The target is a GNAT family N-acetyltransferase from Trebonia. Its binding site combines hydrophobic patches, exposed strand backbone, a loop and a pair of arginines.

Target sequence: MEDVYPRDVAIRPVAENDRPTVAWLTTQLWGAPEVVVHDDVFHPAELPGFIAERAGRIAGLVTFEVRPGVLEIVTINALNLYQGIGTLLIEAVRAEAKRLGCHEVTLTTTNDNVGALRFYQRRGFRLAALRPGAVDRSRQHKPEIPRTGDFGIPLRDEIDLSCPV

Starting minibinder, 63 residues: MEEFIERLWDEMGQPSIWLAMVIVKRGNEETRQKLKDFMREKGFSDEEYEMLVELLKESPFHR

Modelled complex:
Amino acid sequence: MEDVYPRDVAIRPVAENDRPTVAWLTTQLWGAPEVVVHDDVFHPAELPGFIAERAGRIAGLVTFEVRPGVLEIVTINALNLYQGIGTLLIEAVRAEAKRLGCHEVTLTTTNDNVGALRFYQRRGFRLAALRPGAVDRSRQHKPEIPRTGDFGIPLRDEIDLSCPV
Amino acid sequence: MEEFIERLWDEMGQPSIWLAMVIVKRGNEETRQKLKDFMREKGFSDEEYEMLVELLKESPFHR
Repeated sequence: MEDVYPRDVAIRPVAENDRPTVAWLTTQLWGAPEVVVHDDVFHPAELPGFIAERAGRIAGLVTFEVRPGVLEIVTINALNLYQGIGTLLIEAVRAEAKRLGCHEVTLTTTNDNVGALRFYQRRGFRLAALRPGAVDRSRQHKPEIPRTGDFGIPLRDEIDLSCPV
Repeated sequence: MEEFIERLWDEMGQPSIWLAMVIVKRGNEETRQKLKDFMREKGFSDEEYEMLVELLKESPFHR
């Protein structure tokens, strides 16, 4: 079965009036309006990002943080009701990284998230770092992080991926 | 399939579809039954519920 990219999808920057929606989504997805990764705390509703819209409906969202030379994806979510939304969001992030003079786009996922590993590597990302036990340490601070993740895989480690710009 | 997706947006609405994705990825038996009941109230069949679950299982979702 071949993928079909959606027609009439617009990619636009997150605007101030989107902030409550981003905060709401973050809370539903992660249990709080903030996310913790690699010992940093992010508030996705306060970050720059892109929204994928179709017919006035939000089909996808990416939020990111820019540091010298690096754009880090903090969250990315897309409804698999339409093919290609995730790809469009990645393309927007890569274009933004280039516009800002960054040399790479990075992200952190977890060892259990086989879907993310597949998604990013197919789109030009490579494995850049492994932090064994990083999730076990995060669980000490945030005990509600489950011990078992996707596919019954013990949730333990952080994995960084990167893509040159 | 496009007609099914348009009915999802029209009948469930944007917040409910995003919550459905969360329920499919992170939910339990109780929350999944509530989603199924909600879909029945909106006129979807159990087969249509199963279709939505299968679609959303493959949604990109990461920390």

The binder's first helix faces target R54, R57, L81 and Y82, its second lies across W24, I58 and L79, and its C-terminal strand runs beside I76 and A78. All structures and binding outcomes here are computational estimates, and none has been measured. Each variant is made from and compared with the baseline, the best design so far.

## Variant 1

What does I5Q/R63T do at the binder's two ends?

Prediction: It underperforms in silico. Q5 stays against target L81 and Y82 and adds a hydrogen bond, but the shorter T63 only grazes target W30. Poorer hydrophobic contact at either end may be responsible.

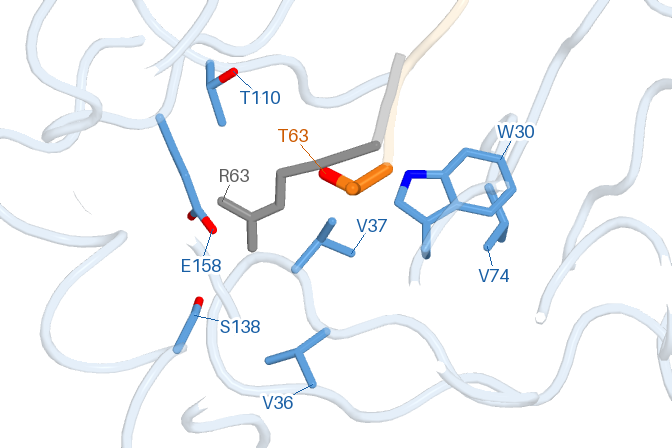
R63T near target W30 and V74, with the old side chain gray, the new one orange and target residues blue. In every panel, a dashed line is a polar contact in that particular model; the discussion ignores those that don't recur across predictions.

## Variant 2

How does I5G/L8M/H62F fare?

Prediction: It scores far below the baseline. Glycine removes the side chain covering target L81 and Y82 and may loosen the helix, although M8 now reaches L81. F62 gives up histidine's hydrogen bonds to target I76 and Y120. No single cause is isolated.

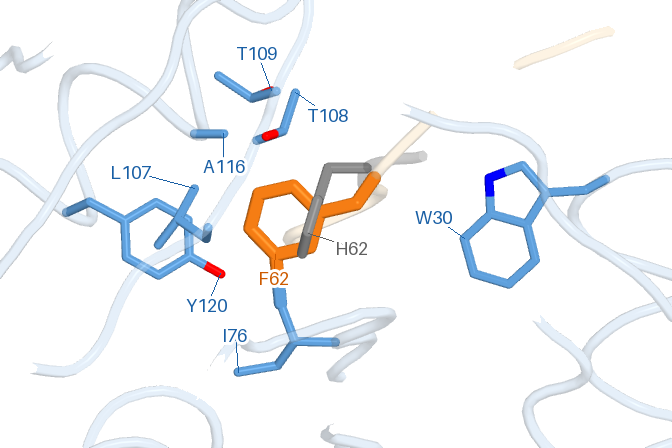
H62F among target I76, A116 and Y120.

## Variant 3

What follows from L19I/P60L/F61P?

Prediction: Predicted affinity increases, and all three substitutions are kept. Unlike proline, L60 has a backbone NH, and it pairs with target A78 while its side chain reaches I76. This may outweigh I19 losing target Q28 and P61 losing target L29, W30 and N113.

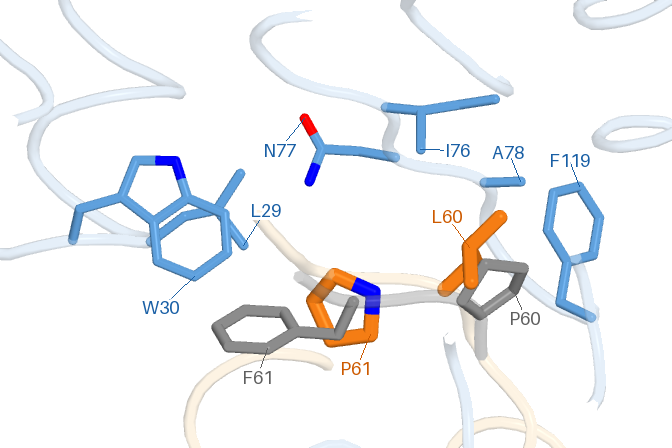
P60L/F61P beside target W30, I76 and A78.

## Variant 4

Does Q14R/I17Y/E58Q help or hurt?

Prediction: The predicted effect is strongly negative. In the baseline, Q14 hydrogen-bonds to target I58, I17 touches target L79, and E58 pairs with target R118. The variant cannot be placed reliably, so its contacts offer no explanation.

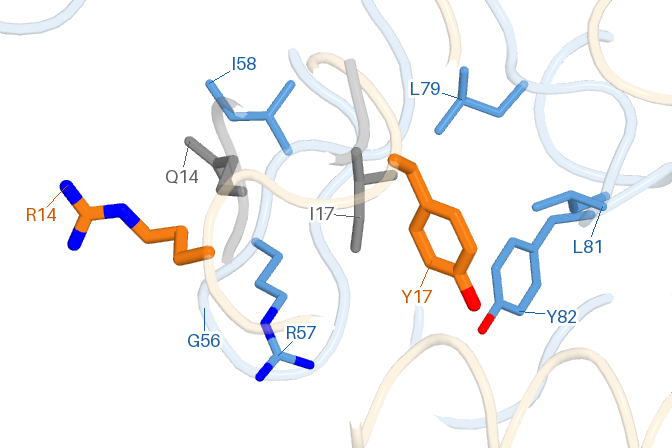
Q14R/I17Y with target I58 and L79.

## Variant 5

Where does E2P/S59L land?

Prediction: It scores far below the baseline. Its position on the target is uncertain, but proline cannot keep E2's salt bridge to target R54, and leucine lacks the hydroxyl with which S59 can bond to the backbone of target N80.

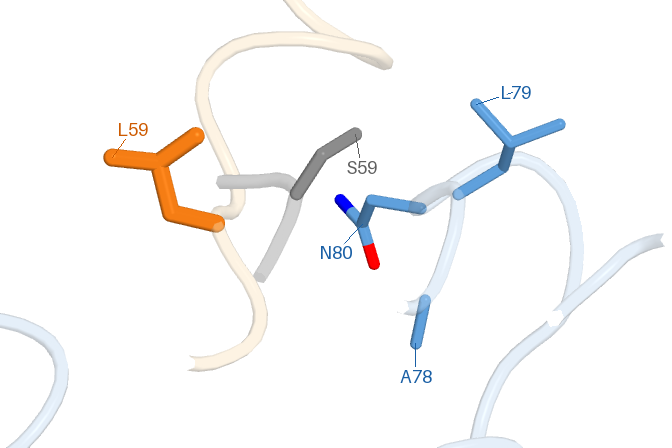
S59L laid onto the baseline's pose, near target L79 and N80.

## Variant 6

What happens with R26K/P61M?

Prediction: This variant is predicted to bind better and becomes the baseline. K26 trades a hydrogen bond to target L29 for a salt bridge with D150. M61 recovers hydrophobic contact with target L29 and W30 and a backbone hydrogen bond to N113. Either gain could contribute.

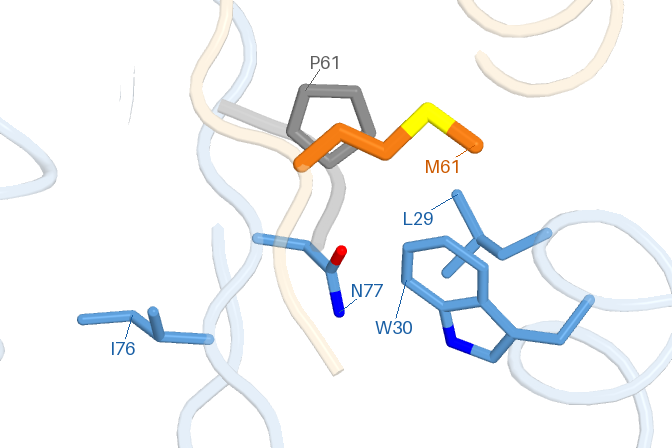
P61M near target L29 and W30.

## Variant 7

How does the binder's strand respond to L60E/M61P?

Prediction: Predicted affinity decreases. E60 keeps the backbone pairing with target A78 but leaves I76, while P61 abandons target L29 and W30 for other contacts. Binder K26 and H62 also lose contacts, suggesting a wider rearrangement.

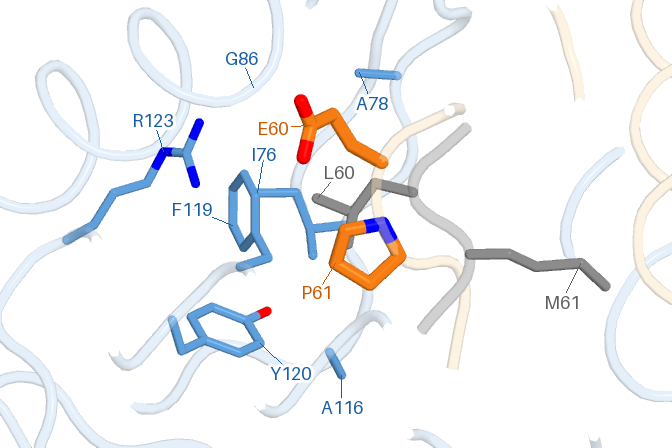
L60E/M61P with target A78, A116 and F119.

## Variant 8

What is the effect of E2Q/W9E/L56F?

Prediction: It underperforms badly in silico. E9 gains a salt bridge to target R54 but loses tryptophan's coverage of L79 and L81, and binder positions 2 and 10 lose their salt bridges. F56 reaches target L79, apparently too little to compensate.

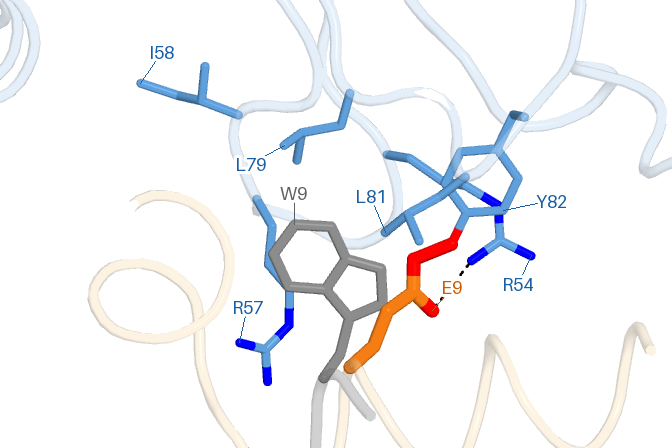
W9E among target R54, R57, L79 and Y82.

## Variant 9

How does resizing hydrophobic side chains with I5V/L56F/L60F turn out?

Prediction: The variant scores below the baseline. V5 keeps its partners, F56 adds target L79, and F60 shifts toward target A116 and Y120, while binder L55 loses target L81. Crowding is possible, but the contacts give no clear cause.

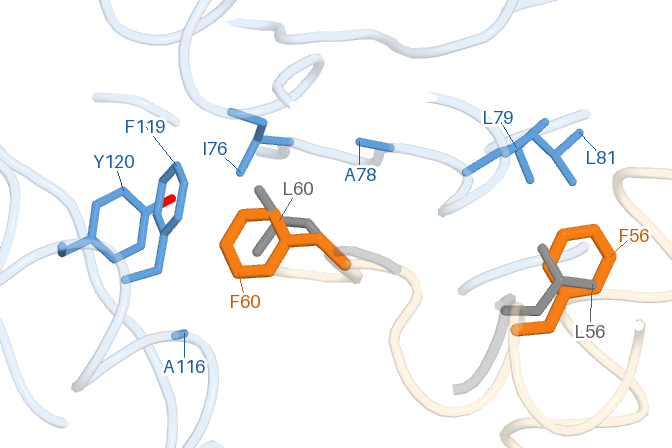
L56F/L60F near target L79, L81 and F119.

## Variant 10

Does M61L/H62N shift the balance?

Prediction: Predicted affinity is essentially unchanged, so the baseline stays. L61 covers target L29 and W30 as methionine does. N62 exchanges some packing for hydrogen bonds to target N77, T109 and N113, perhaps an even trade.

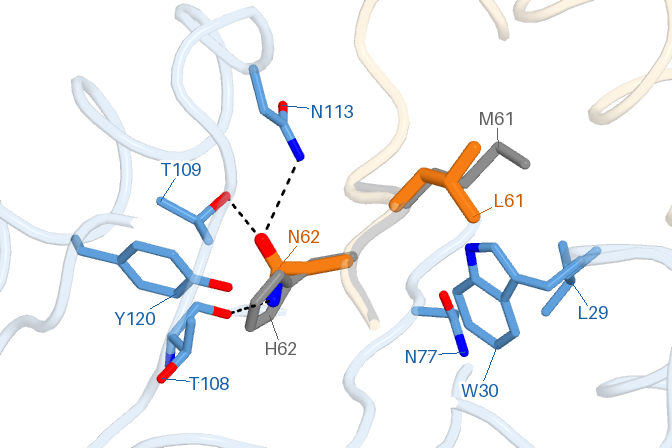
M61L/H62N with target W30, T109 and N113.

## Variant 11

What comes of D10K/P15N?

Prediction: It scores about level with the baseline and is not kept. K10 loses the salt bridge to target R57, while N15 still rests against target W24. That bridge seems dispensable, possibly because binder E6 also pairs with R57.

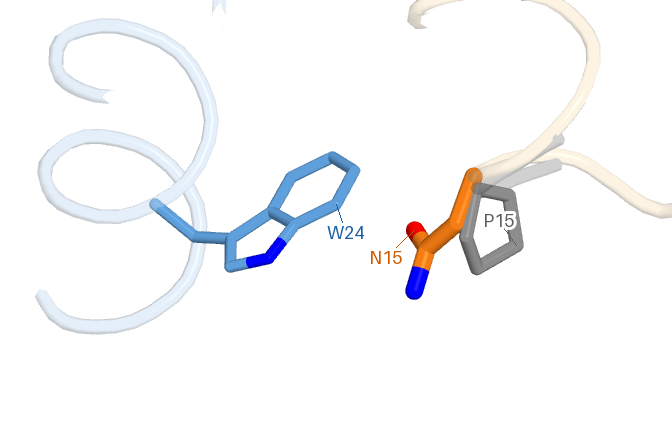
P15N beside target W24.

## Variant 12

How does Q14P/H62F compare?

Prediction: The predicted effect is roughly neutral, and the baseline stands. P14 loses the hydrogen bond to target I58. F62 loses side-chain hydrogen bonds but retains backbone pairing with target I76 and gains G115, A116 and F119, which may compensate.

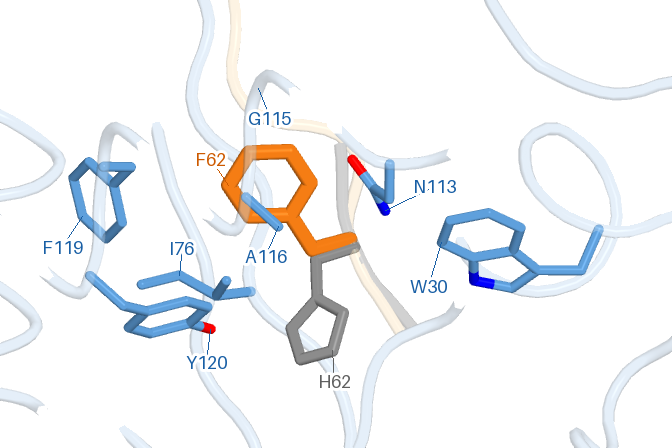
H62F among target I76, A116 and F119.

## Variant 13

What does S16A/M61F bring?

Prediction: It performs much like the baseline in silico and is set aside. Binder position 16 makes no lasting target contact either way, and F61 reproduces methionine's contacts with target L29, W30 and N113. This patch appears to accept several hydrophobic shapes.

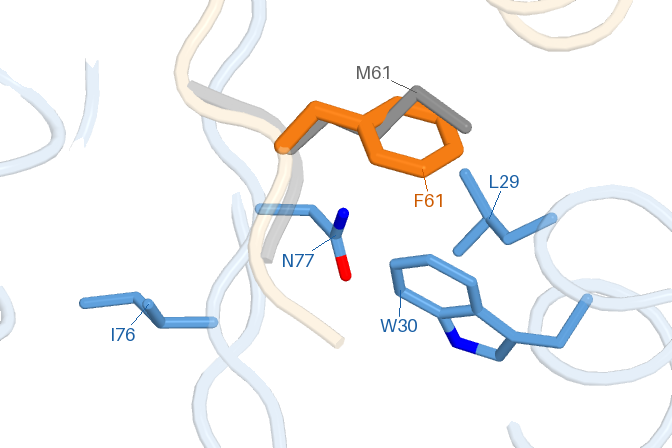
M61F beside target L29 and W30.

## Variant 14

Which way does L60E/R63A go?

Prediction: It outperforms the baseline in silico, and both substitutions carry forward. E60 preserves backbone pairing with target A78, A63 still touches target W30, and binder H62 shifts toward target N113 and A116. The contacts do not clearly explain the gain, though added negative charge might suit nearby target arginines. In hindsight, M61P may have been variant 7's liability.

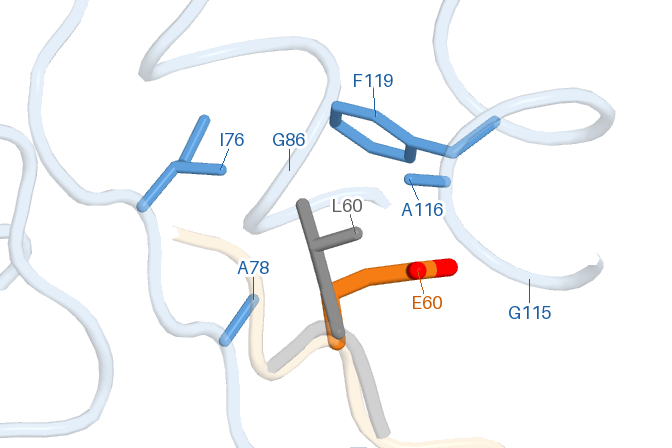
L60E near target A78 and F119.

## Variant 15

What results from shortening two side chains with Q14N/L55A?

Prediction: Predicted affinity decreases sharply. Both hydrogen bonds survive, but N14 no longer nestles against target I58, nor A55 against target L81. Since proline is tolerated at position 14 in variant 12, L55A is the likelier cause, though it is not tested alone.

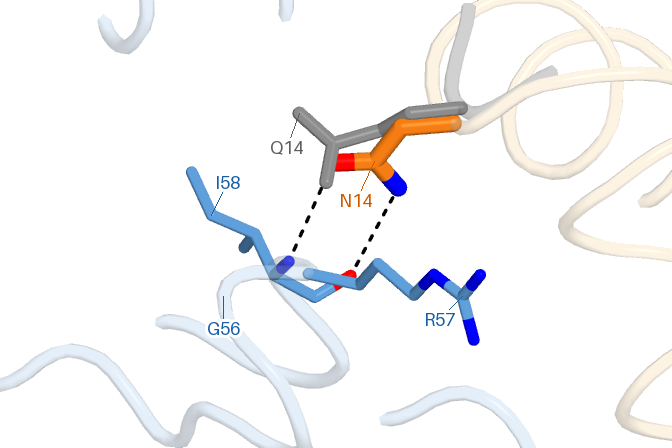
Q14N beside target R57 and I58.

## Variant 16

How do the aromatic swaps W9Y/W18F perform?

Prediction: The variant is predicted to bind worse. Y9 loses target L79 and hydrogen-bonds to I58 instead of Y82. F18 loses target A59, G60 and N77, plus the hydrogen bond to I58. Smaller rings probably fill these surfaces less well.

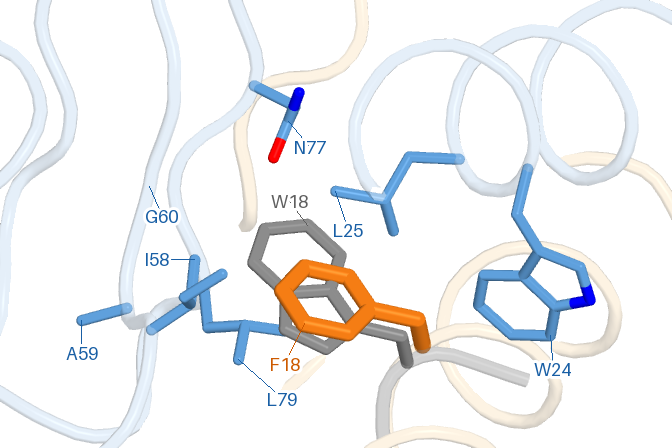
W18F among target L25, I58, G60 and N77.

## Variant 17

What about W9F/K26N?

Prediction: The predicted effect is negative. F9 touches target Y82 but cannot hydrogen-bond to it through its ring, and loses L79. Neutral N26 forfeits the salt bridge to target D150. Either loss could matter.

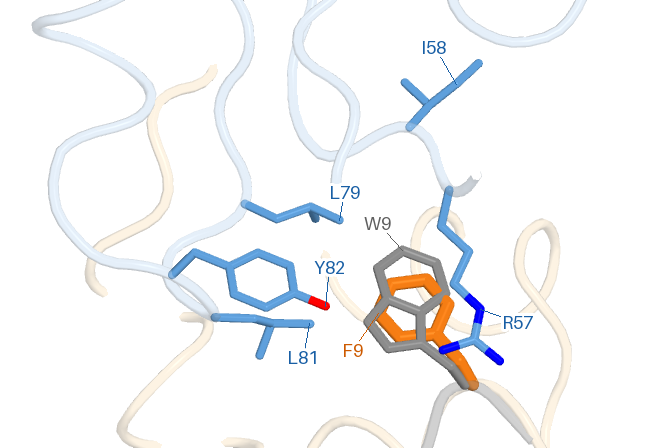
W9F near target L79, L81 and Y82.

## Variant 18

How does W18F/V22M in the second helix fare?

Prediction: It scores below the baseline. M22 touches target L29 just as valine does, while F18 again loses its reach and the hydrogen bond to target I58. The repeated pattern suggests that this position prefers tryptophan.

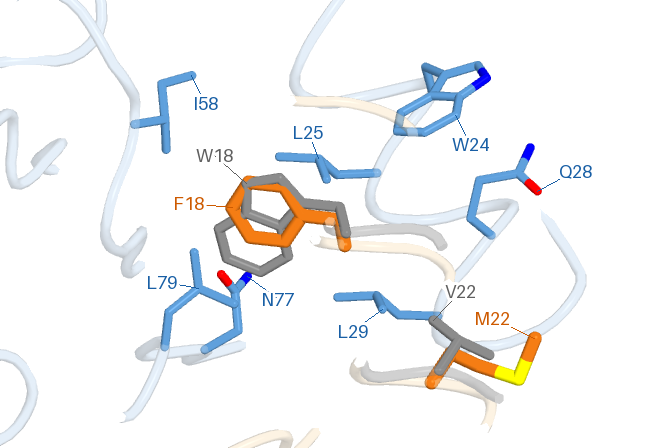
W18F/V22M with target L25, L29 and I58.

## The resulting design

Variant 14 is the overall best. It carries L19I/R26K/P60E/F61M/R63A relative to the starting design and is predicted to bind far better than that design.

Final sequence: MEEFIERLWDEMGQPSIWIAMVIVKKGNEETRQKLKDFMREKGFSDEEYEMLVELLKESEMHA

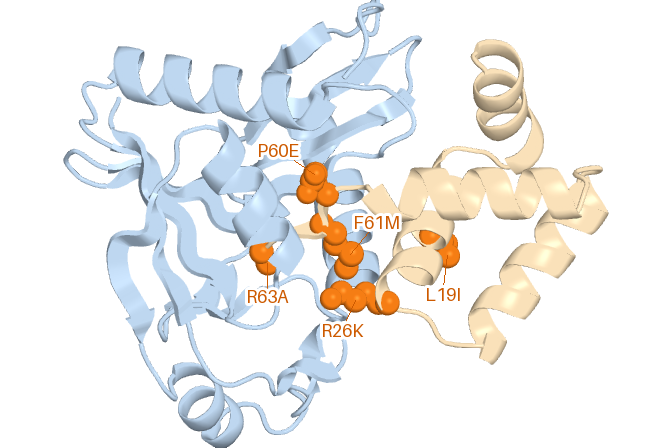
The final complex, with the target pale blue, the binder pale orange and side chains that differ from the start as orange spheres.

Because substitutions always come in groups, single-position preferences are inferences. The predictions favor tryptophan at binder positions 9 and 18, where broad rings flank target L79 and hydrogen-bond to Y82 and I58, respectively. They also favor aliphatic side chains at binder 5, 55 and 56 around target L81, and lysine at binder 26 opposite target D150.

Along the binder's strand, they favor backbone pairing from positions 60 and 62 to target A78 and I76, with E60 doing best alongside a small A63. Position 61 accepts methionine, leucine or phenylalanine against target L29. Position 62 accepts histidine, asparagine or phenylalanine where the backbone pairing holds.

The changes to avoid, going by these predictions, are shrinking either tryptophan, stripping hydrophobic side chains from around target L81, and adding bulk at binder 17 or 59, each of which occurs in a variant that cannot be placed reliably on the target.